Side-chain replacements in a minibinder against a VTC domain protein

A surface that mixes tyrosine rings with long, charged side chains poses an awkward chemical problem: a binder has to cover the rings without stranding the charges away from water or a partner. The site here, on a VTC domain protein from Eubacteriales, is such a surface, spread over strands, loops and neighbouring helices. The binder is a 94-residue miniprotein. All structures and changes in binding described here are computer predictions, not measurements.

Target sequence: MADQMIFKRYELKYLLSPEMDRAIRIAMMEHMVPDIYGRNTNLSLYLDTPDFLLVRRSIESPVYKEKLRIRSYGTVGPEDKVFVELKKKYRKVVYKRRVALTEDETNAWIKGSCLPADSQIVREINYSRRLYPQLAPRMLLSYDRQAFYAKENQDFRLTFDRNILWRMEDLNLHSPVRGRPLLKDGQVLMEIKTGAAIPLWLVEVLSREKIYRSSFSKYGRAYEELMRKNKPGRQAYWMPSIPGGHGILSEQELRNSLPAPTEHEERRHDNDIAV

Starting binder: DEELEKEEAREAGEFMLFLLEEYVGVDAAELIAADDEDSPEFQKRLESIANKFIEANKNREIDLSVEEEDITTDEELDKALVENFKVFIKVLKS

Structure prediction before any mutation:
Amino acid sequence: MADQMIFKRYELKYLLSPEMDRAIRIAMMEHMVPDIYGRNTNLSLYLDTPDFLLVRRSIESPVYKEKLRIRSYGTVGPEDKVFVELKKKYRKVVYKRRVALTEDETNAWIKGSCLPADSQIVREINYSRRLYPQLAPRMLLSYDRQAFYAKENQDFRLTFDRNILWRMEDLNLHSPVRGRPLLKDGQVLMEIKTGAAIPLWLVEVLSREKIYRSSFSKYGRAYEELMRKNKPGRQAYWMPSIPGGHGILSEQELRNSLPAPTEHEERRHDNDIAV
Amino acid sequence: DEELEKEEAREAGEFMLFLLEEYVGVDAAELIAADDEDSPEFQKRLESIANKFIEANKNREIDLSVEEEDITTDEELDKALVENFKVFIKVLKS
């Protein structure tokens, strides 16, 4: 009479060099199938305070993490659906919320309008706006994702994120994809999602190529890159550094550092807020 | 460091109390005003509130879990929620 048994799933992240990527791709040819919706460009527009309170908290606090973002699968027009996602973790409890809205509805909400639907989900999202002064888009990340599942076990999944870009300008989901690279030298972020042991063919490749687990947060890593540009000895186009969340940069100062754009798009299910 | 932890607990607690009012109908002010926060009766009250969140979670009205795992038992969630409620109430009283 108990609820359906639920199995714990593992998420493991690996930063791959181009050589490692090639080795993994060769090894997986006989074992993995592309997901039919598994190639997309994911855009994630992060909302934060002017001093980046939410990402700082997520990096610095051992117990309290929070993320608010708007995600799309590809660039969108006004009537296309986007996903407003809230994640809060306090100690051991994780709270997640995801609501689909049109781009028009979401943009109006960002600018101060009330969302038109009177639902519990909408009230929760509006609470976050009241809680944090000047909550607004602060950074856009994009990446090209390819997803695969194992031929013999569809609960074993691999994703490969390429062309991970971040930017501080044109903070919307309809402009062409562009930004600064987050990873070096054609690195690829591979993620394993599985409820069971990693297959022997993959263990063998990981061991042979010396591919080790990595900790990685796209938004956190991009924020750290932003702070690196504020260090002494670089062109002074940033506010002073933010130890503990102080030295907030203006949008103009941040814009002076943006790289030339590059673009790709893809979409699929991504219930994990790790980006 | 101690003051940062209190601020974090206060912010997280205020959001949780907002959810309690929205999903469970609990009067947050009444809960914070309780005199007997260490009593067995108060413990049972917190467990009752946690059970209502667990019901909402099963009905997919909210999405709660323990740690960042996709899968959590009801018992794990109940314990973690009650532990957090105690922290929130102490901080919000002060």

The binder's first helix lies across target Y64, Y90, Y95 and Y127, a short strand pairs with the target backbone around V94, and the fourth helix meets target Y90, R91 and V93. Each variant is compared with its parent, the best design up to that point.

E14I replaces a first-helix glutamate that has a backbone hydrogen bond with target Y127. The modelled interaction gets much weaker. Isoleucine rests against that tyrosine, but the binder shifts, separating its F15 from target Y127 and its E22 from target R123. A β-branched, nonpolar residue may seat this helix poorly.

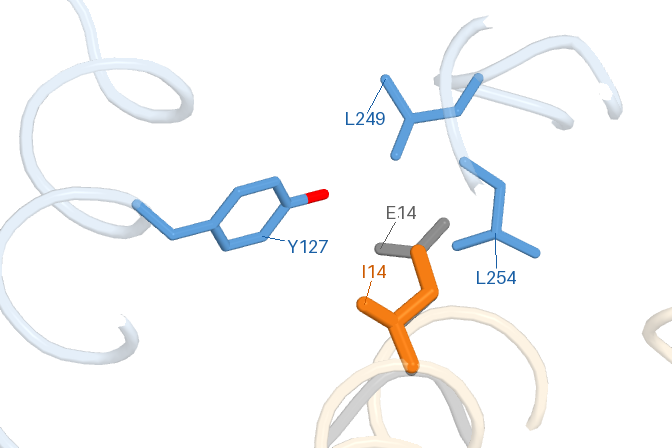
E14I near target Y127, L249 and L254, with the old binder overlaid on the new pose; the old side chain is gray, the new one orange and the target residues blue. Here and below, any dashes link polar atoms that lie close in one sampled model; the text follows the consensus of the predictions, so the two can differ.

F88I, in the fourth helix, replaces a ring that lies against target Y90. Computed binding goes down sharply. Isoleucine still reaches the tyrosine, although binder V87 no longer does. Hydrophobicity alone seems insufficient, and the size and flat shape of phenylalanine may support the local packing.

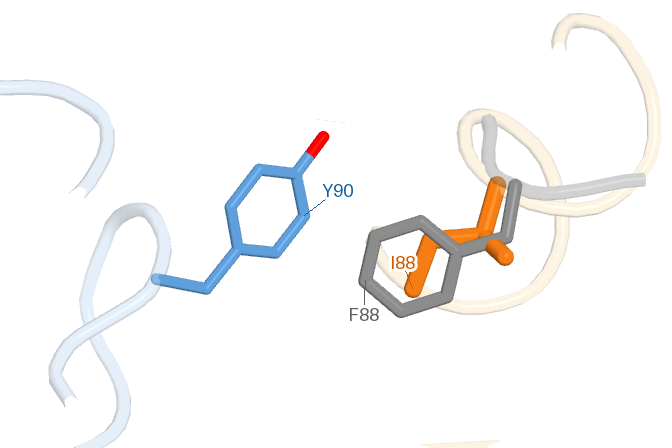
F88I beside target Y90.

F18H changes a first-helix ring that sits on target E124 and Y127. This is predicted to be very damaging. Histidine hydrogen-bonds to target Q120 instead, the pose moves, and binder F15 and L19 lose their contacts with that target helix. The smaller, more polar ring probably covers this surface less well.

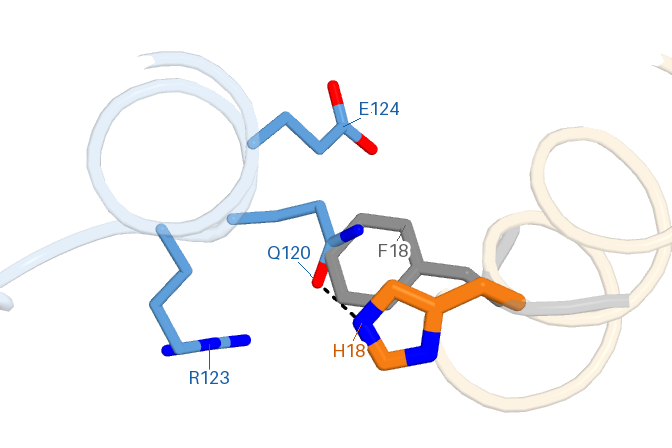
F18H with target Q120, R123 and E124, the old binder overlaid on the new pose.

A12Y replaces a first-helix methyl group that touches target Y64 and Y90. The modelled interaction gets stronger, and this variant becomes the parent. The new tyrosine contacts the same two rings, and binder E11 gains a hydrogen bond to target Y132, while binder A9 and V87 ease away from target Y90. There appears to be room here for an aromatic side chain to bury more surface than alanine can.

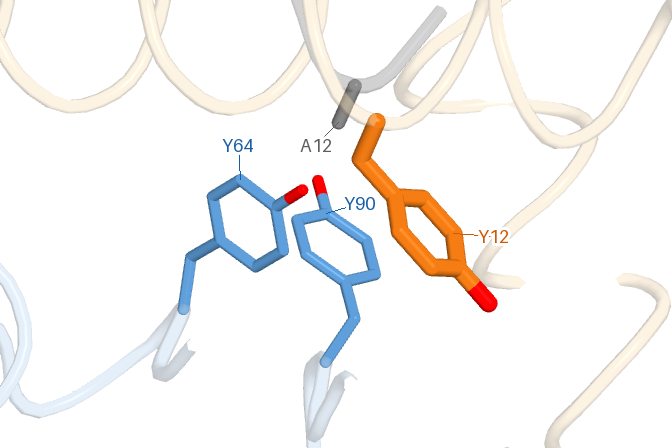
A12Y with target Y64 and Y90.

One helical turn earlier, A9L replaces an alanine that now only grazes target Y90. The replacement is expected to hurt. Leucine does pack against the tyrosine, but binder N84 loses its hydrogen bond to that residue's backbone and its packing on target R91. The added bulk may nudge this target turn away from the fourth helix.

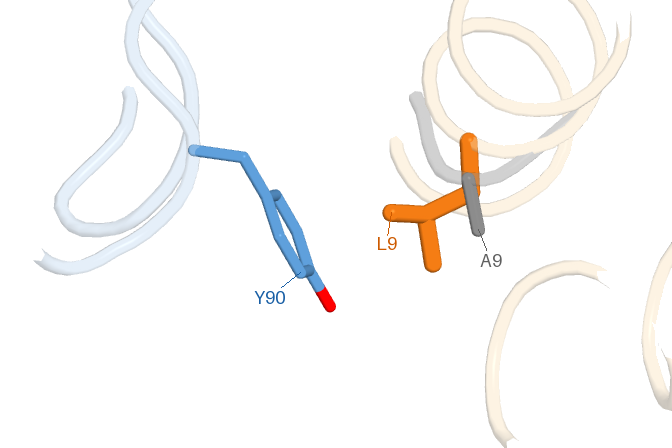
A9L beside target Y90.

A9V puts a smaller branched side chain at the same spot on the edge of target Y90. Computed binding goes down. Valine also touches the ring and costs binder N84 the same contacts, which suggests that position 9 needs to stay small.

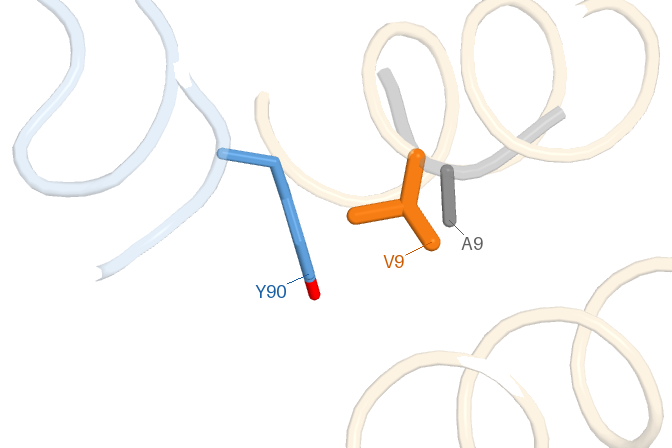
A9V beside target Y90.

N84E alters that fourth-helix asparagine, which packs against target Y90 and R91 and hydrogen-bonds to both, in the tyrosine's case through the backbone. It is predicted to be strongly deleterious. Glutamate touches target Y90 and V93, but keeps neither hydrogen bond and forms no salt bridge with the arginine. An amide can donate a hydrogen bond and a carboxylate cannot, which likely matters more here than the nearby positive charge.

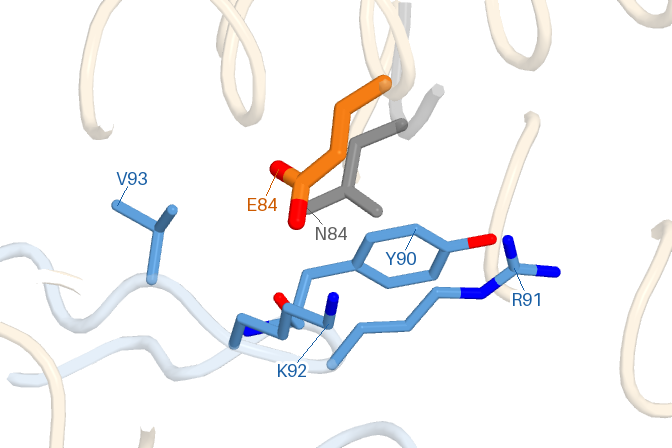
N84E among target Y90, R91, K92 and V93.

F18E returns to the ring that, in this parent, covers target R123, E124 and Y127. The modelled interaction gets weaker. Glutamate finds no lasting partner, and hydrogen bonds to target E124, Y127 and Y132 disappear. Both replacements at this position point to a need for a broad nonpolar face, though the contacts do not clearly explain why histidine fares worse.

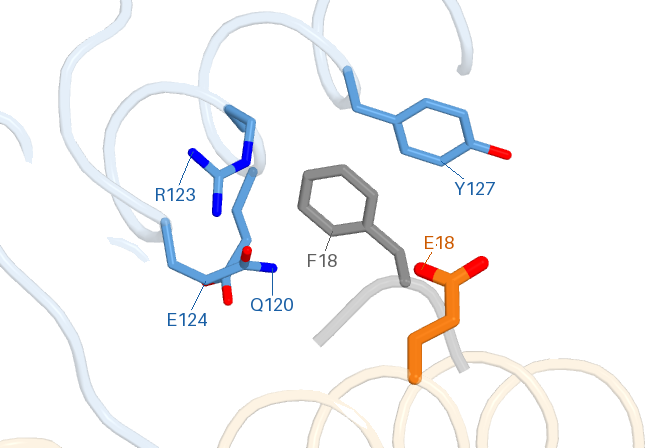
F18E with target Q120, R123, E124 and Y127.

L64K changes the leucine on the binder's strand that leans on target Y95. Computed binding falls steeply. Lysine makes no stable target contact, the binder repositions, and its E61 loses a backbone hydrogen bond with target R97. Leucine probably anchors the strand, a job ill suited to a positive charge beside a lysine-rich sheet.

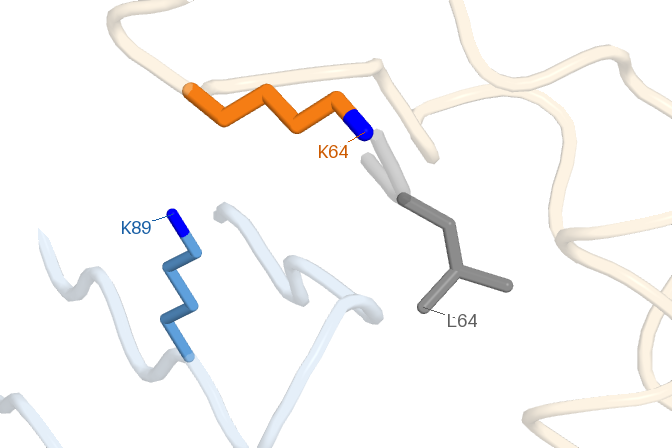
L64K near target K89, with the old binder overlaid on the new pose.

L77A shortens a fourth-helix leucine that only brushes target V93. This is expected to hurt a great deal. Alanine is just as marginal a contact, yet the pose changes and binder D63 loses its backbone pairing with target K96. The leucine may chiefly support the binder's own fold, holding the strand in position.

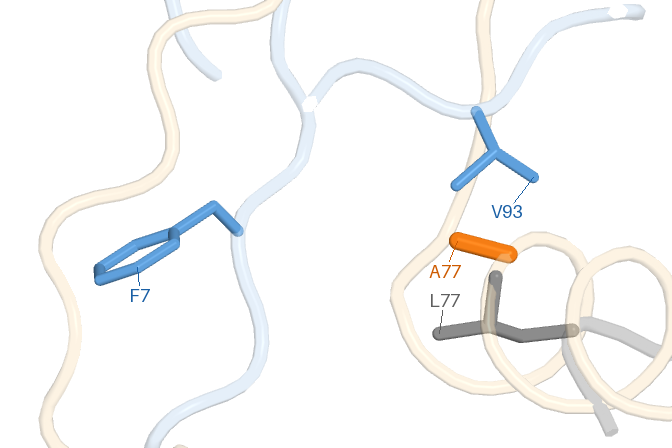
L77A with target F7 and V93.

E8Q removes the charge from a first-helix residue that lies against target R57 and Y64 and hydrogen-bonds to target S61. The change is predicted to be damaging. Glutamine keeps the serine and tyrosine contacts but lets go of the arginine. With the shape nearly unchanged, lost electrostatic attraction is the likely cause.

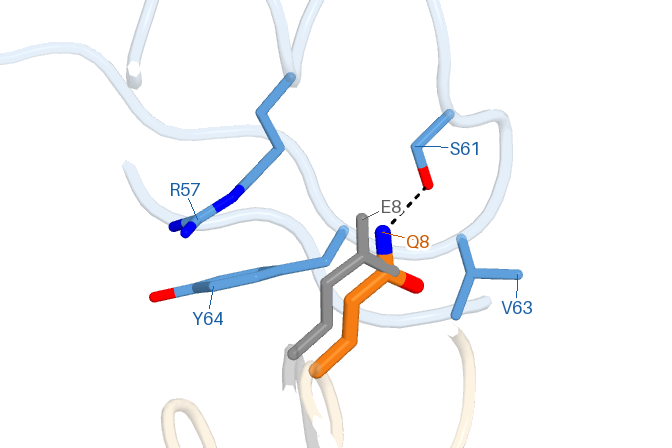
E8Q with target R57, S61, V63 and Y64.

I62V trims a residue in the loop before the binder's strand, where it touches target Y95 and R97. The replacement is predicted to be neutral, and the parent keeps isoleucine. Valine has no persistent target contact, while binder Y23 gains a hydrogen bond to target Y95. Either the lost packing contributes little or the new bond offsets it.

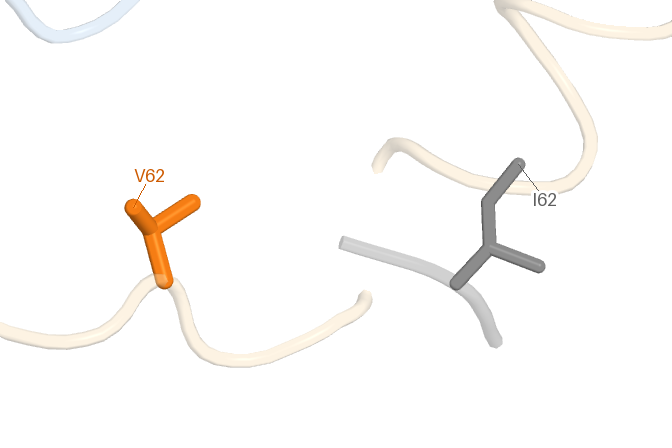
I62V with the old binder overlaid on the new pose and no target residue close enough to draw.

T72S removes a methyl group in the loop after the strand, at the fringe of target M5 and K8. Computed binding goes up, and the replacement joins A12Y in the parent. Serine itself only skims target Q4, M5, F7 and K8, but binder V66 gains a backbone-to-backbone hydrogen bond with target R9. Losing the β-branch may let the loop relax so that the target's N-terminal segment can lie alongside the strand.

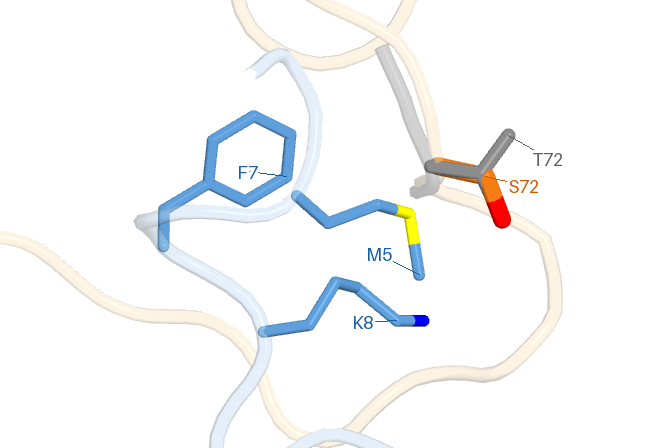
T72S near target M5, F7 and K8.

E22S shortens a first-helix glutamate that rests on target Q120 and forms a salt bridge with target R123. The modelled interaction becomes far weaker. Serine hydrogen-bonds to the glutamine, but the salt bridge is gone, as is the distant backbone pairing of binder V66 with target F7 and R9. Glutamate's reach and charge probably help fasten this end of the helix.

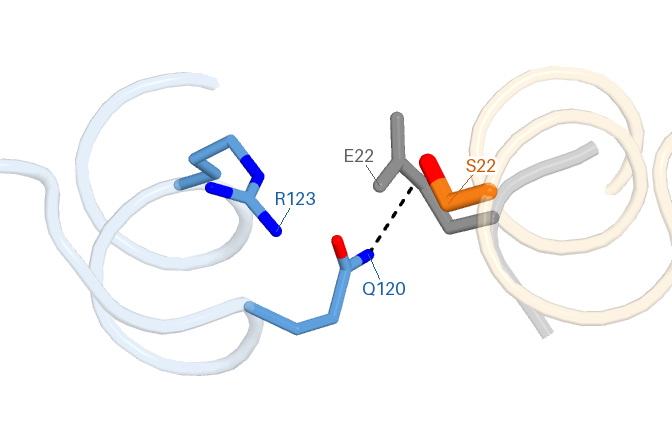
E22S with target Q120 and R123.

M16W enlarges a first-helix residue that has no consistent contact with the target. It is predicted to be highly deleterious. Tryptophan makes no such contact either, but the helix picks up packing elsewhere while binder D63, S65 and V66 lose interactions with target R9 or F7. The effect looks indirect, perhaps because the large ring crowds the binder's interior.

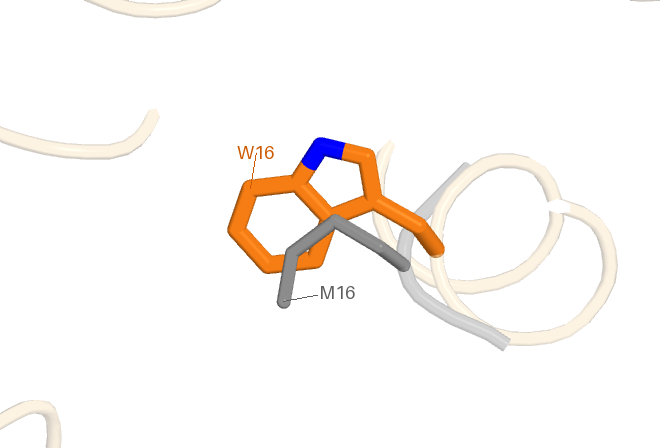
M16W, with no target residue close enough to draw.

The best design is A12Y+T72S, which has a confidently modelled interface and is predicted to bind better than the starting binder.

Final binder: DEELEKEEAREYGEFMLFLLEEYVGVDAAELIAADDEDSPEFQKRLESIANKFIEANKNREIDLSVEEEDISTDEELDKALVENFKVFIKVLKS

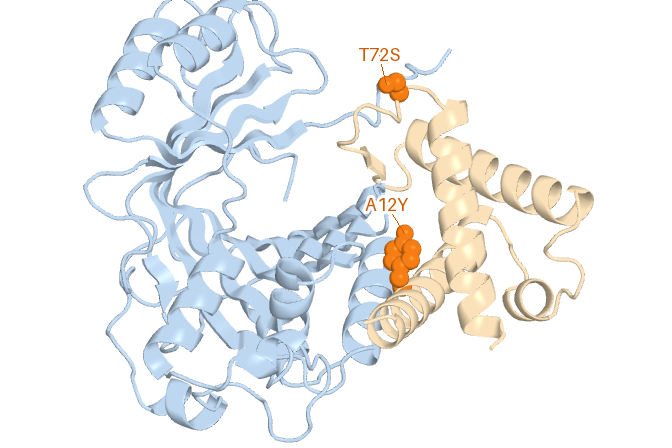
The final complex, with the target pale blue, the binder pale orange and the A12Y and T72S side chains as orange spheres.

Against this target, the predictions favor a first helix with an aromatic, nonpolar face: tyrosine at 12 against target Y64 and Y90, and phenylalanine at 18 over target R123, E124 and Y127. Binder F15, L19 and Y23 complete that face in the model, although no variant tests them. Glutamates at 8 and 22 flank it, pairing with target R57 and R123. Elsewhere the preference is for leucine at 64 on target Y95, asparagine at 84 to hydrogen-bond with the target's Y90–R91 turn, and serine at 72, which accompanies more backbone pairing along the strand. Position 62 accepts either isoleucine or valine.

The predictions argue against adding bulk at binder positions 9 and 16, shrinking L77 or F88, or putting isoleucine at 14, even though these side chains make little direct contact in the final complex. They also disfavor trading a fitted ring or amide for glutamate merely because a target arginine is close by.